# Side-chain changes in a minibinder against a Geotrichum candidum glutaredoxin domain-containing protein

The target was a glutaredoxin domain-containing protein from Geotrichum candidum.

Target sequence: MANQQLRAKIEATIKEFPVVVYSKSYCPYCQRTKALLRSLDVEGLKVFELDTLGDEGKQIQDELYEITGQRTVPNIFIGGKHIGGNSDLQQLESSGKLKDLLKEAGAL

Starting binder sequence: DYEKELFSVLQMLILAVKLDAPDEDYKSVAEFAVKELGVKKLDVIVPDSKGRRKRIRGAPKGDNVVLSVESKPSKKGPPLEVKVQ

The two are predicted to dock like this:
């Protein structure tokens, strides 16, 4: 189910911050995503812990699924682009592409 | 370090129960334990704040993880049980 006002808010957030991670505080894959990004000292990292946002967090997760096709967390955006989850982020790092993408987004 | 990561996963399971996480979220925690840490059997009982207990069981099966999550009213017994292989 689409929420047009919520979608606009999410899309504005993704464009405003160089790196956005939708997360849950008890998710170990989310912890690995946050640990990698923090180890690189990225600027403009915005993290939403959806499990702490009550019903709005559930609505955000549903709207992210409508926007991206991905329901799972972590749900990662860099420079307005949907990256995917932790495995996608780790692959970018292991292939040497993550820092270039972060620089393009203004996070490095 | 395996022991520190395993301890962290167990703390995340406790937090998930405290926050009344939906059952699908326990799957990602159990999958991490099995696939990333090599846990061969996870069997954890965590009491929630509402007088119930949640039992989370996971084990590898081929390329997948078999997960079982139960939630039952509280009964007499230890408040936290952890079995990991």
């Amino acid at each position: 189910m689409a929420n047009q006002q919520l979608r606009a808010k999410i899309e504005a957030t993704i464009k405003e911050f160089p790196v956005v991670v939708y997360s849950k505080s008890y998710c170990p894959y989310c912890q690995r995503t946050k640990a990698l990004l923090r180890s690189l000292d990225v600027e403009g990292l915005k993290v939403f812990e959806l499990d702490t946002l009550g019903d709005e967090g559930k609505q955000i997760q549903d709207e992210l699924y409508e926007i991206t096709g991905q329901r799972t967390v972590p749900n990662i955006f860099i420079g307005g682009k949907h990256i995917g989850g932790n495995s996608d982020l780790q692959q970018l790092e292991s292939s040497g592409k993550l820092k270039d993408l972060l620089k393009e987004a203004g996070a490095l | 370090d395996y022991e520190k990561e395993l301890f962290s996963v167990l703390q995340m399971l406790i937090l998930a129960v405290k926050l009344d996480a939906p059952d699908e979220d326990y799957k990602s925690v159990a999958e991490f334990a099995v696939k990333e840490l090599g846990v061969k059997k996870l069997d954890v009982i965590v009491p929630d704040s509402k007088g119930r207990r949640k039992r989370i069981r996971g084990a590898p099966k081929g390329d997948n993880v078999v997960l079982s999550v139960e939630s039952k009213p509280s009964k007499k017994g230890p408040p936290l049980e952890v079995k990991v292989q």

All structures and effects on binding were predicted by computer, and none was measured.

## 1. V29I

Predicted affinity fell with V29I, a change in the binder's second helix. V29 had packed against target P28, whereas isoleucine only grazed target Y26 and P28. Both side chains are branched and hydrophobic, so the extra carbon probably spoiled a close fit against the proline ring.

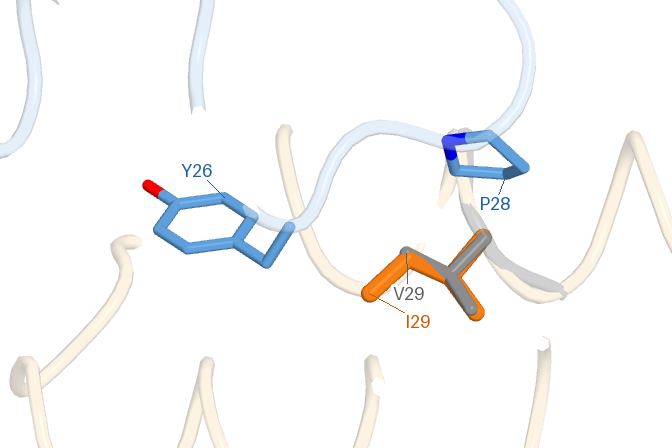
V29I beside target Y26 and P28, with the old side chain in gray, the new one in orange and target residues in blue. Here and below, any dashes link polar atoms that lie close in one sampled model; the text goes by what most predictions agree on, which may be fewer bonds.

## 2. D25N

D25N was predicted to be severely damaging. In the baseline, this second-helix aspartate lay against target loop residues K24 and Y26, forming a salt bridge with the lysine and a hydrogen bond with the tyrosine. The variant could not be placed reliably on the target. Asparagine is nearly the same size but neutral, which points to the negative charge as the important feature.

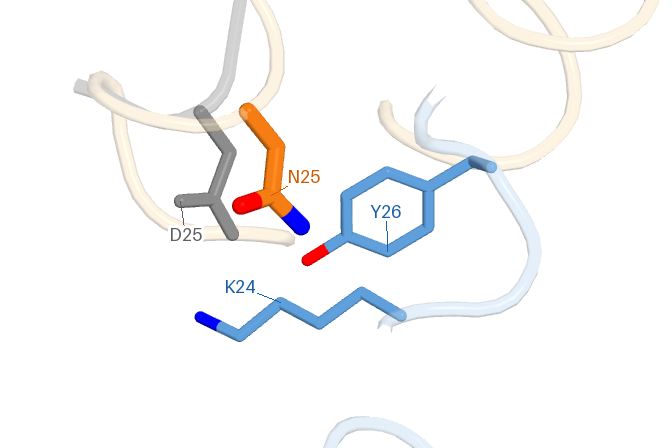
D25N laid onto the earlier design's pose, with target K24 and Y26.

## 3. L15M

The L15M variant was expected to be a weaker binder. From the first helix, leucine had rested on target S25 and Y26, but methionine retained only the tyrosine contact. An unbranched, flexible chain may have presented a less well-defined surface to this loop.

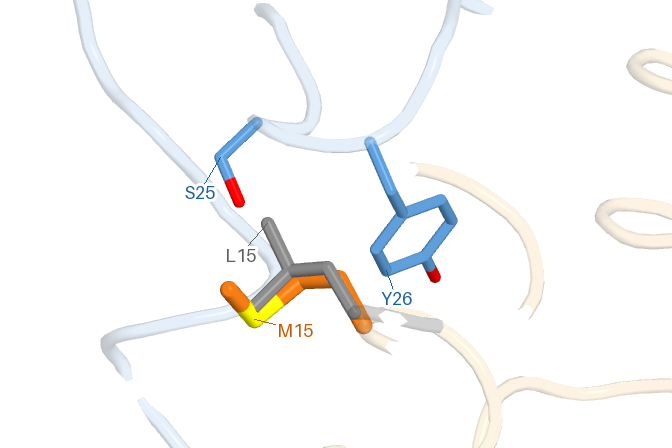
L15M with target S25 and Y26.

## 4. F32W

F32W came out behind in the prediction. Like phenylalanine, tryptophan reached from the second helix to target P28, Y29 and R32. Elsewhere, however, binder E5 lost its salt bridge to target R32, binder M12 lost contact with target Q31, and binder E36 no longer packed on target Y29. The larger ring system seems to have been accommodated at its neighbors' expense.

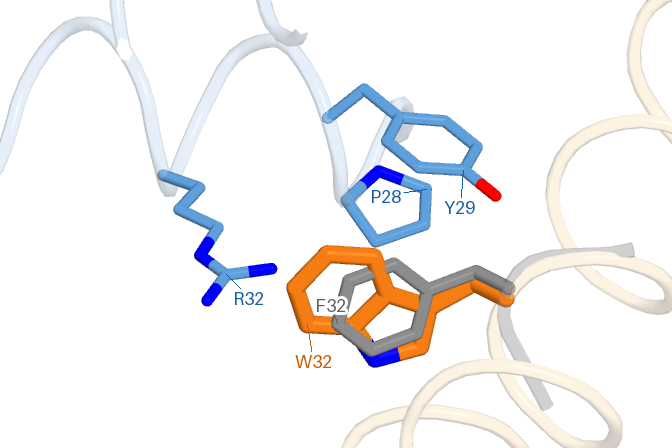
F32W with target P28, Y29 and R32.

## 5. M12L

With M12L, predicted affinity decreased. The first-helix methionine had spanned target Y26, P28 and Q31, while leucine touched only Y26 and P28. The hydrophobic character was preserved, so the cost may have come from leucine's shorter reach or branched shape.

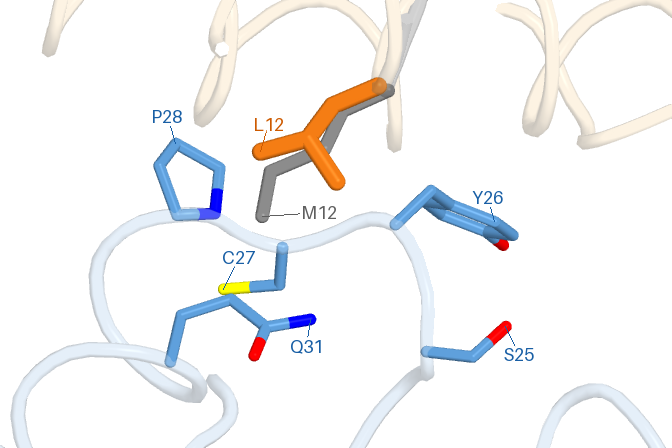
M12L with target S25, Y26, C27, P28 and Q31.

## 6. M12Q

M12Q also lowered predicted affinity. Glutamine kept the packing on target Y26 and P28 but, like leucine, lost target Q31. Its length is close to methionine's, so reach alone is an unlikely explanation. Together, the two variants suggested that this site suits a side chain that is both long and nonpolar.

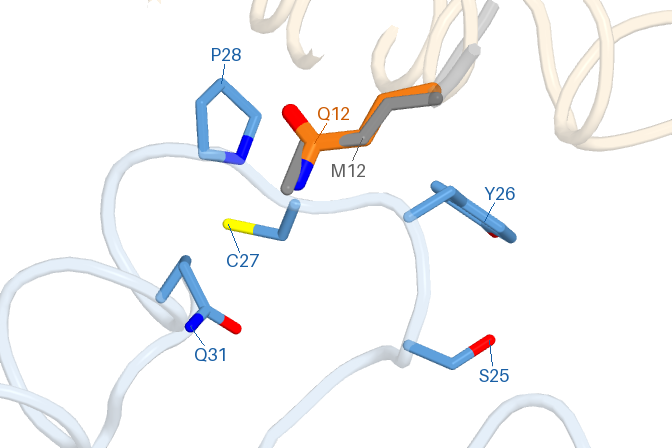
M12Q with target S25, Y26, C27, P28 and Q31.

## 7. E5A

Predicted affinity fell sharply with E5A. The glutamate, early in the first helix, had formed a salt bridge with target R32, and the alanine variant had no dependable docked position. Binder E36 paired with the same arginine in the baseline but apparently could not compensate for the missing carboxylate.

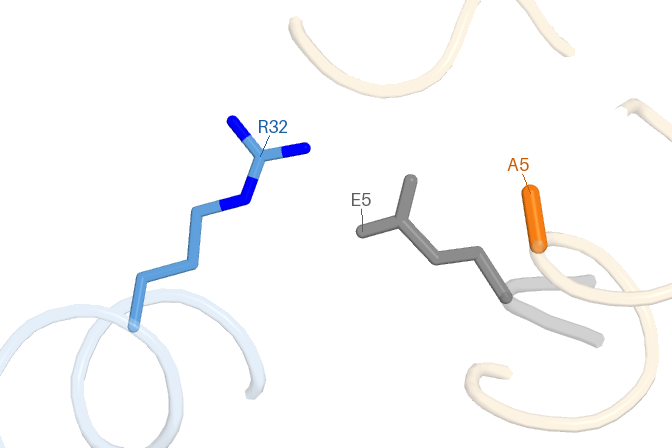
E5A laid onto the earlier design's pose, with target R32.

## 8. D25Y

D25Y came out far behind in the prediction. The aspartate's salt bridge to target K24 and hydrogen bond to target Y26 gave way to an uncertain binding mode. Tyrosine adds considerable bulk, but the compact asparagine had also fared badly, making loss of charge the simplest shared explanation.

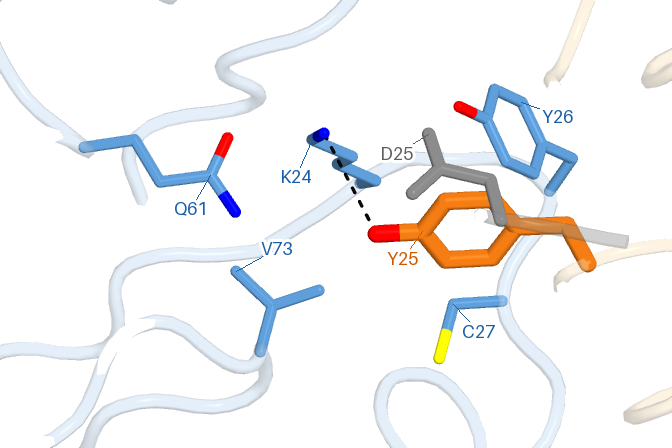
D25Y with target K24, Y26, C27, Q61 and V73.

## 9. A16Y

The A16Y variant was expected to be a much weaker binder. The alanine's methyl group, on the first helix, had sat directly against target Y26. With tyrosine, the model did not settle on a credible complex, probably because there was no room for another ring at so close a contact.

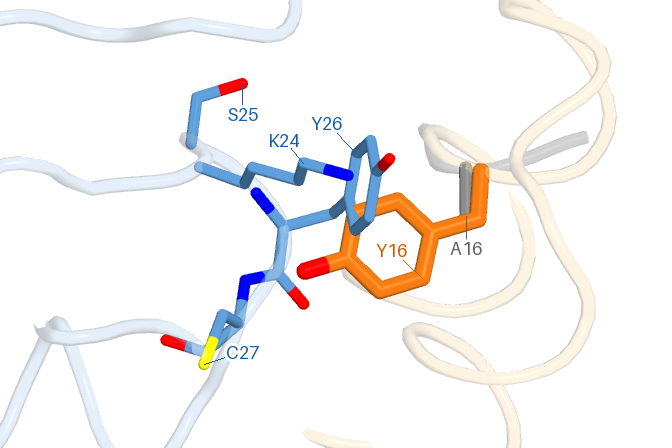
A16Y laid onto the earlier design's pose, with target K24, S25, Y26 and C27.

## 10. F32L

F32L caused a large decrease in predicted affinity. Phenylalanine had covered target P28, Y29 and R32, whereas the leucine variant's placement was too uncertain to assign contacts. A flat aromatic ring can pack well against proline, tyrosine and arginine, and a smaller aliphatic group may be unable to cover the same patch.

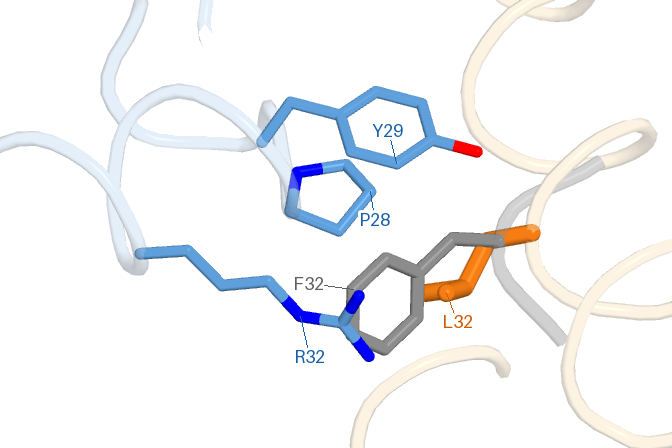
F32L with target P28, Y29 and R32.

## 11. A21W

A21W was predicted to be highly damaging. Located in the loop between the binder's first and second helices, A21 had packed against target Y26. No trustworthy arrangement of the two proteins emerged with tryptophan, whose bulk may have crowded the space occupied by the target's tyrosine.

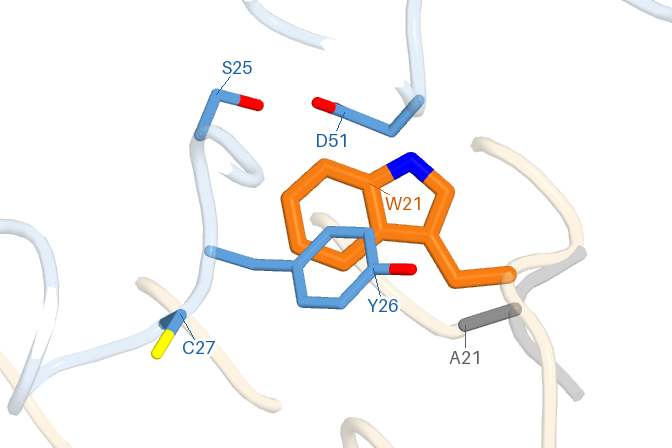
A21W laid onto the earlier design's pose, with target S25, Y26, C27 and D51.

## 12. E5Y

Predicted affinity dropped steeply with E5Y. The change removed the carboxylate that had paired with target R32 and left the docking uncertain. Although aromatic rings can stack on arginine, both small and large neutral residues had now fared poorly here, suggesting a need for negative charge.

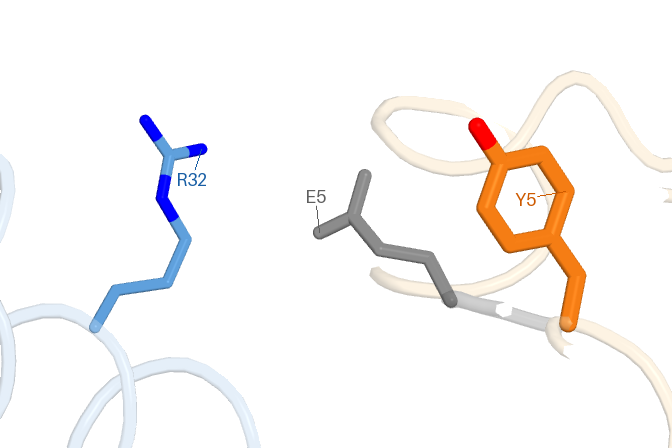
E5Y with target R32.

## 13. A16L

A16L finished well behind the baseline in the prediction. Alanine's contact with target Y26 was not replaced by any well-defined interface. Leucine is nonpolar and favorable in helices, so this result, like A16Y, was most consistent with a tight limit on size.

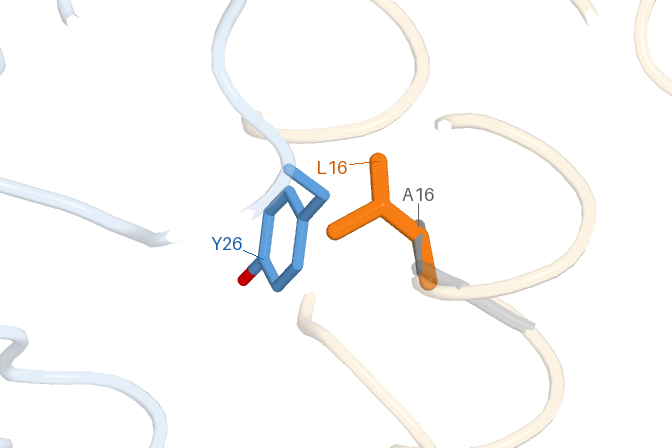
A16L laid onto the earlier design's pose, with target Y26.

## 14. D23E

Predicted affinity rose with D23E, and this variant became the baseline. Neither residue at this position, near the start of the second helix, made a persistent contact with the target. Binder L15 and L19 even lost their packing on target Y26, so the contacts did not explain the gain. Glutamate generally favors helices more than aspartate does, and an effect on the binder's own structure is possible.

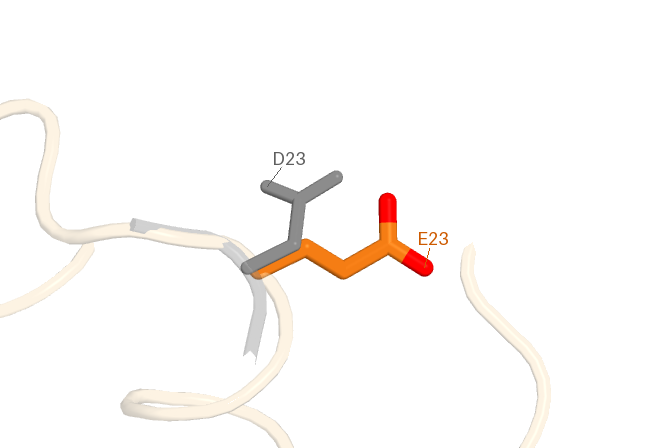
D23E, with no target residue near enough to be drawn.

## 15. F7R

F7R was predicted to be tolerated, scoring about level with the D23E baseline, and was not carried forward. Neither phenylalanine nor arginine at this first-helix position engaged the target consistently. That probably explains why so large a chemical difference mattered so little.

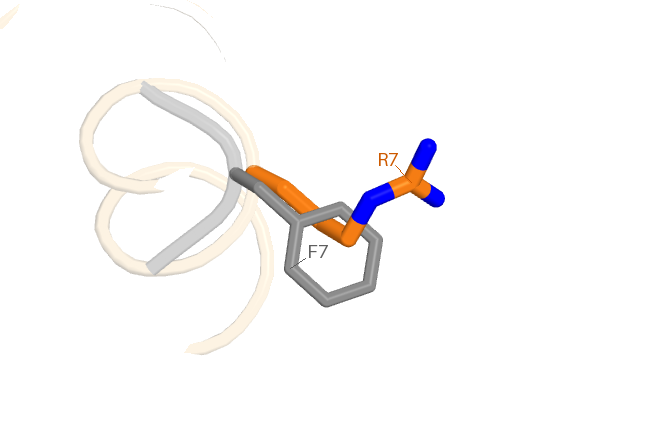
F7R, with no target residue near enough to be drawn.

## 16. F32L

On the D23E baseline, F32L again gave a large fall in predicted affinity. The ring's packing on target P28, Y29 and R32 was once more replaced by an unreliable pose. The gain from D23E evidently did not relieve the dependence on this contact.

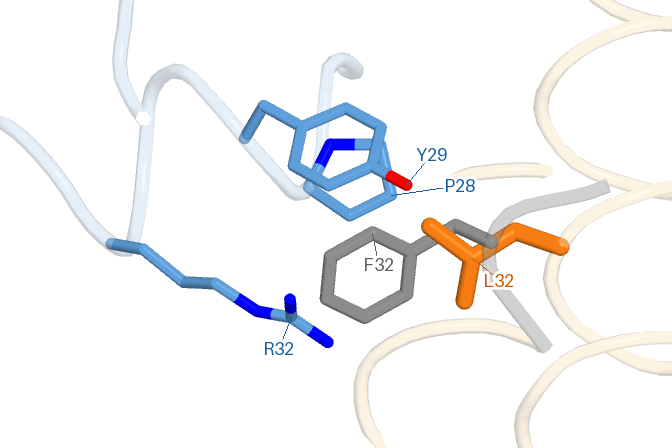
F32L with target P28, Y29 and R32.

## 17. F32N

The F32N variant was expected to bind far more weakly. With a small, polar side chain in place of the ring that had covered target P28, Y29 and R32, the complex could not be modeled with confidence. Across the variants here, losing aromaticity cost more than enlarging the ring, and phenylalanine appeared to fit best.

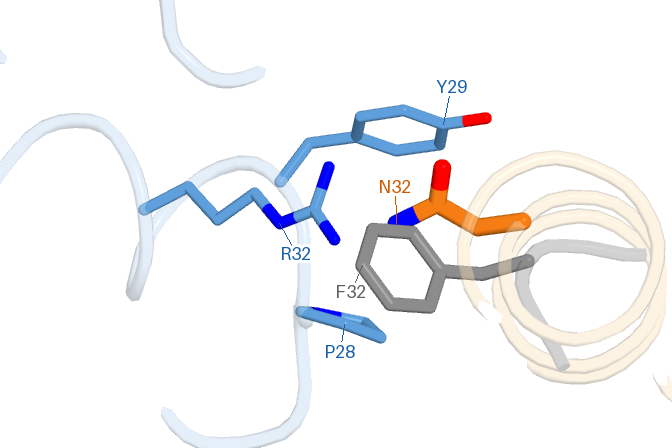
F32N laid onto the earlier design's pose, with target P28, Y29 and R32.

## 18. Y26M

Changing the binder's own Y26 to methionine (Y26M) was predicted to be advantageous, and the new baseline carried D23E+Y26M. This second-helix position had no lasting target contact before or after the change. Further along the helix, however, binder E31 gained a hydrogen bond to target Y29. The benefit may therefore have been indirect, perhaps through a small adjustment in how the helix sat.

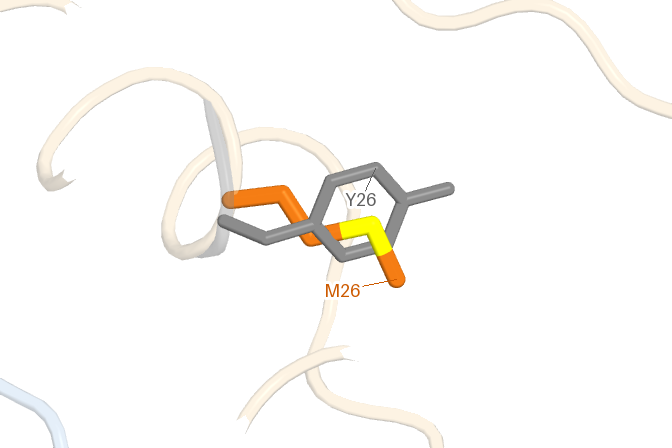
Binder Y26M, with no target residue near enough to be drawn.

## 19. L15I

Predicted affinity increased with L15I, which was retained. Leucine was again packing on target Y26 in the baseline, whereas isoleucine only brushed it, so direct contact did not account for the improvement. Methionine had been unfavorable here in the starting design, which may indicate a preference for a compact, branched side chain.

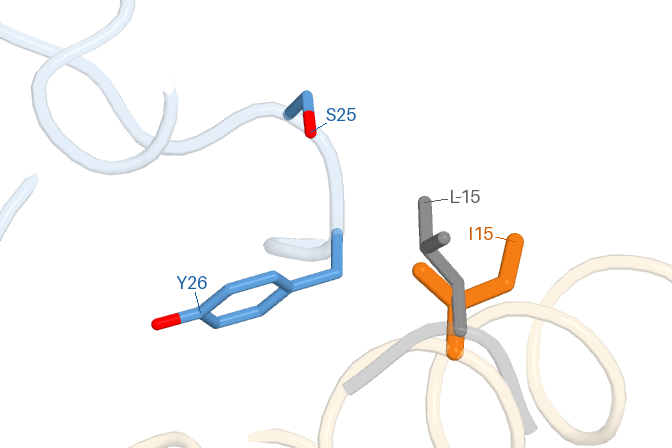
L15I with target S25 and Y26.

## Final design and target preferences

The best design carried L15I+D23E+Y26M. It came out far ahead of the starting binder in the prediction, and its interface was modeled with confidence.

Final binder sequence: DYEKELFSVLQMLIIAVKLDAPEEDMKSVAEFAVKELGVKKLDVIVPDSKGRRKRIRGAPKGDNVVLSVESKPSKKGPPLEVKVQ

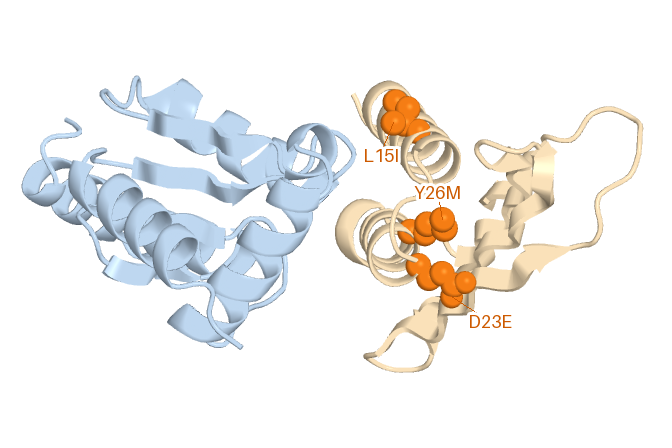
The final complex, with the target in pale blue, the binder in pale orange and side chains that differ from the start as orange spheres.

The predictions favored a nonpolar surface over target Y26, P28 and Y29, flanked by acidic residues. Binder M12, A16, L19 and A21 surrounded target Y26, with small side chains preferred at 16 and 21 and methionine at 12, where it also reached target P28 and Q31. Valine at binder position 29 suited target P28, and phenylalanine at 32 suited the patch formed by target P28, Y29 and R32. Negative charge was favored at binder position 25, for target K24 and Y26, and at position 5, for target R32. Binder E36 also paired with target R32, and binder E31 hydrogen-bonded to target Y29, although neither was varied.

The predictions argued most strongly against neutralizing binder E5 or D25, enlarging A16 or A21, and removing the aromatic ring at 32. Even conservative replacements of M12, V29 and F32 were unfavorable. The modeled gains came from I15, E23 and M26, at the edge of the interface or away from it, with the central side chains left intact.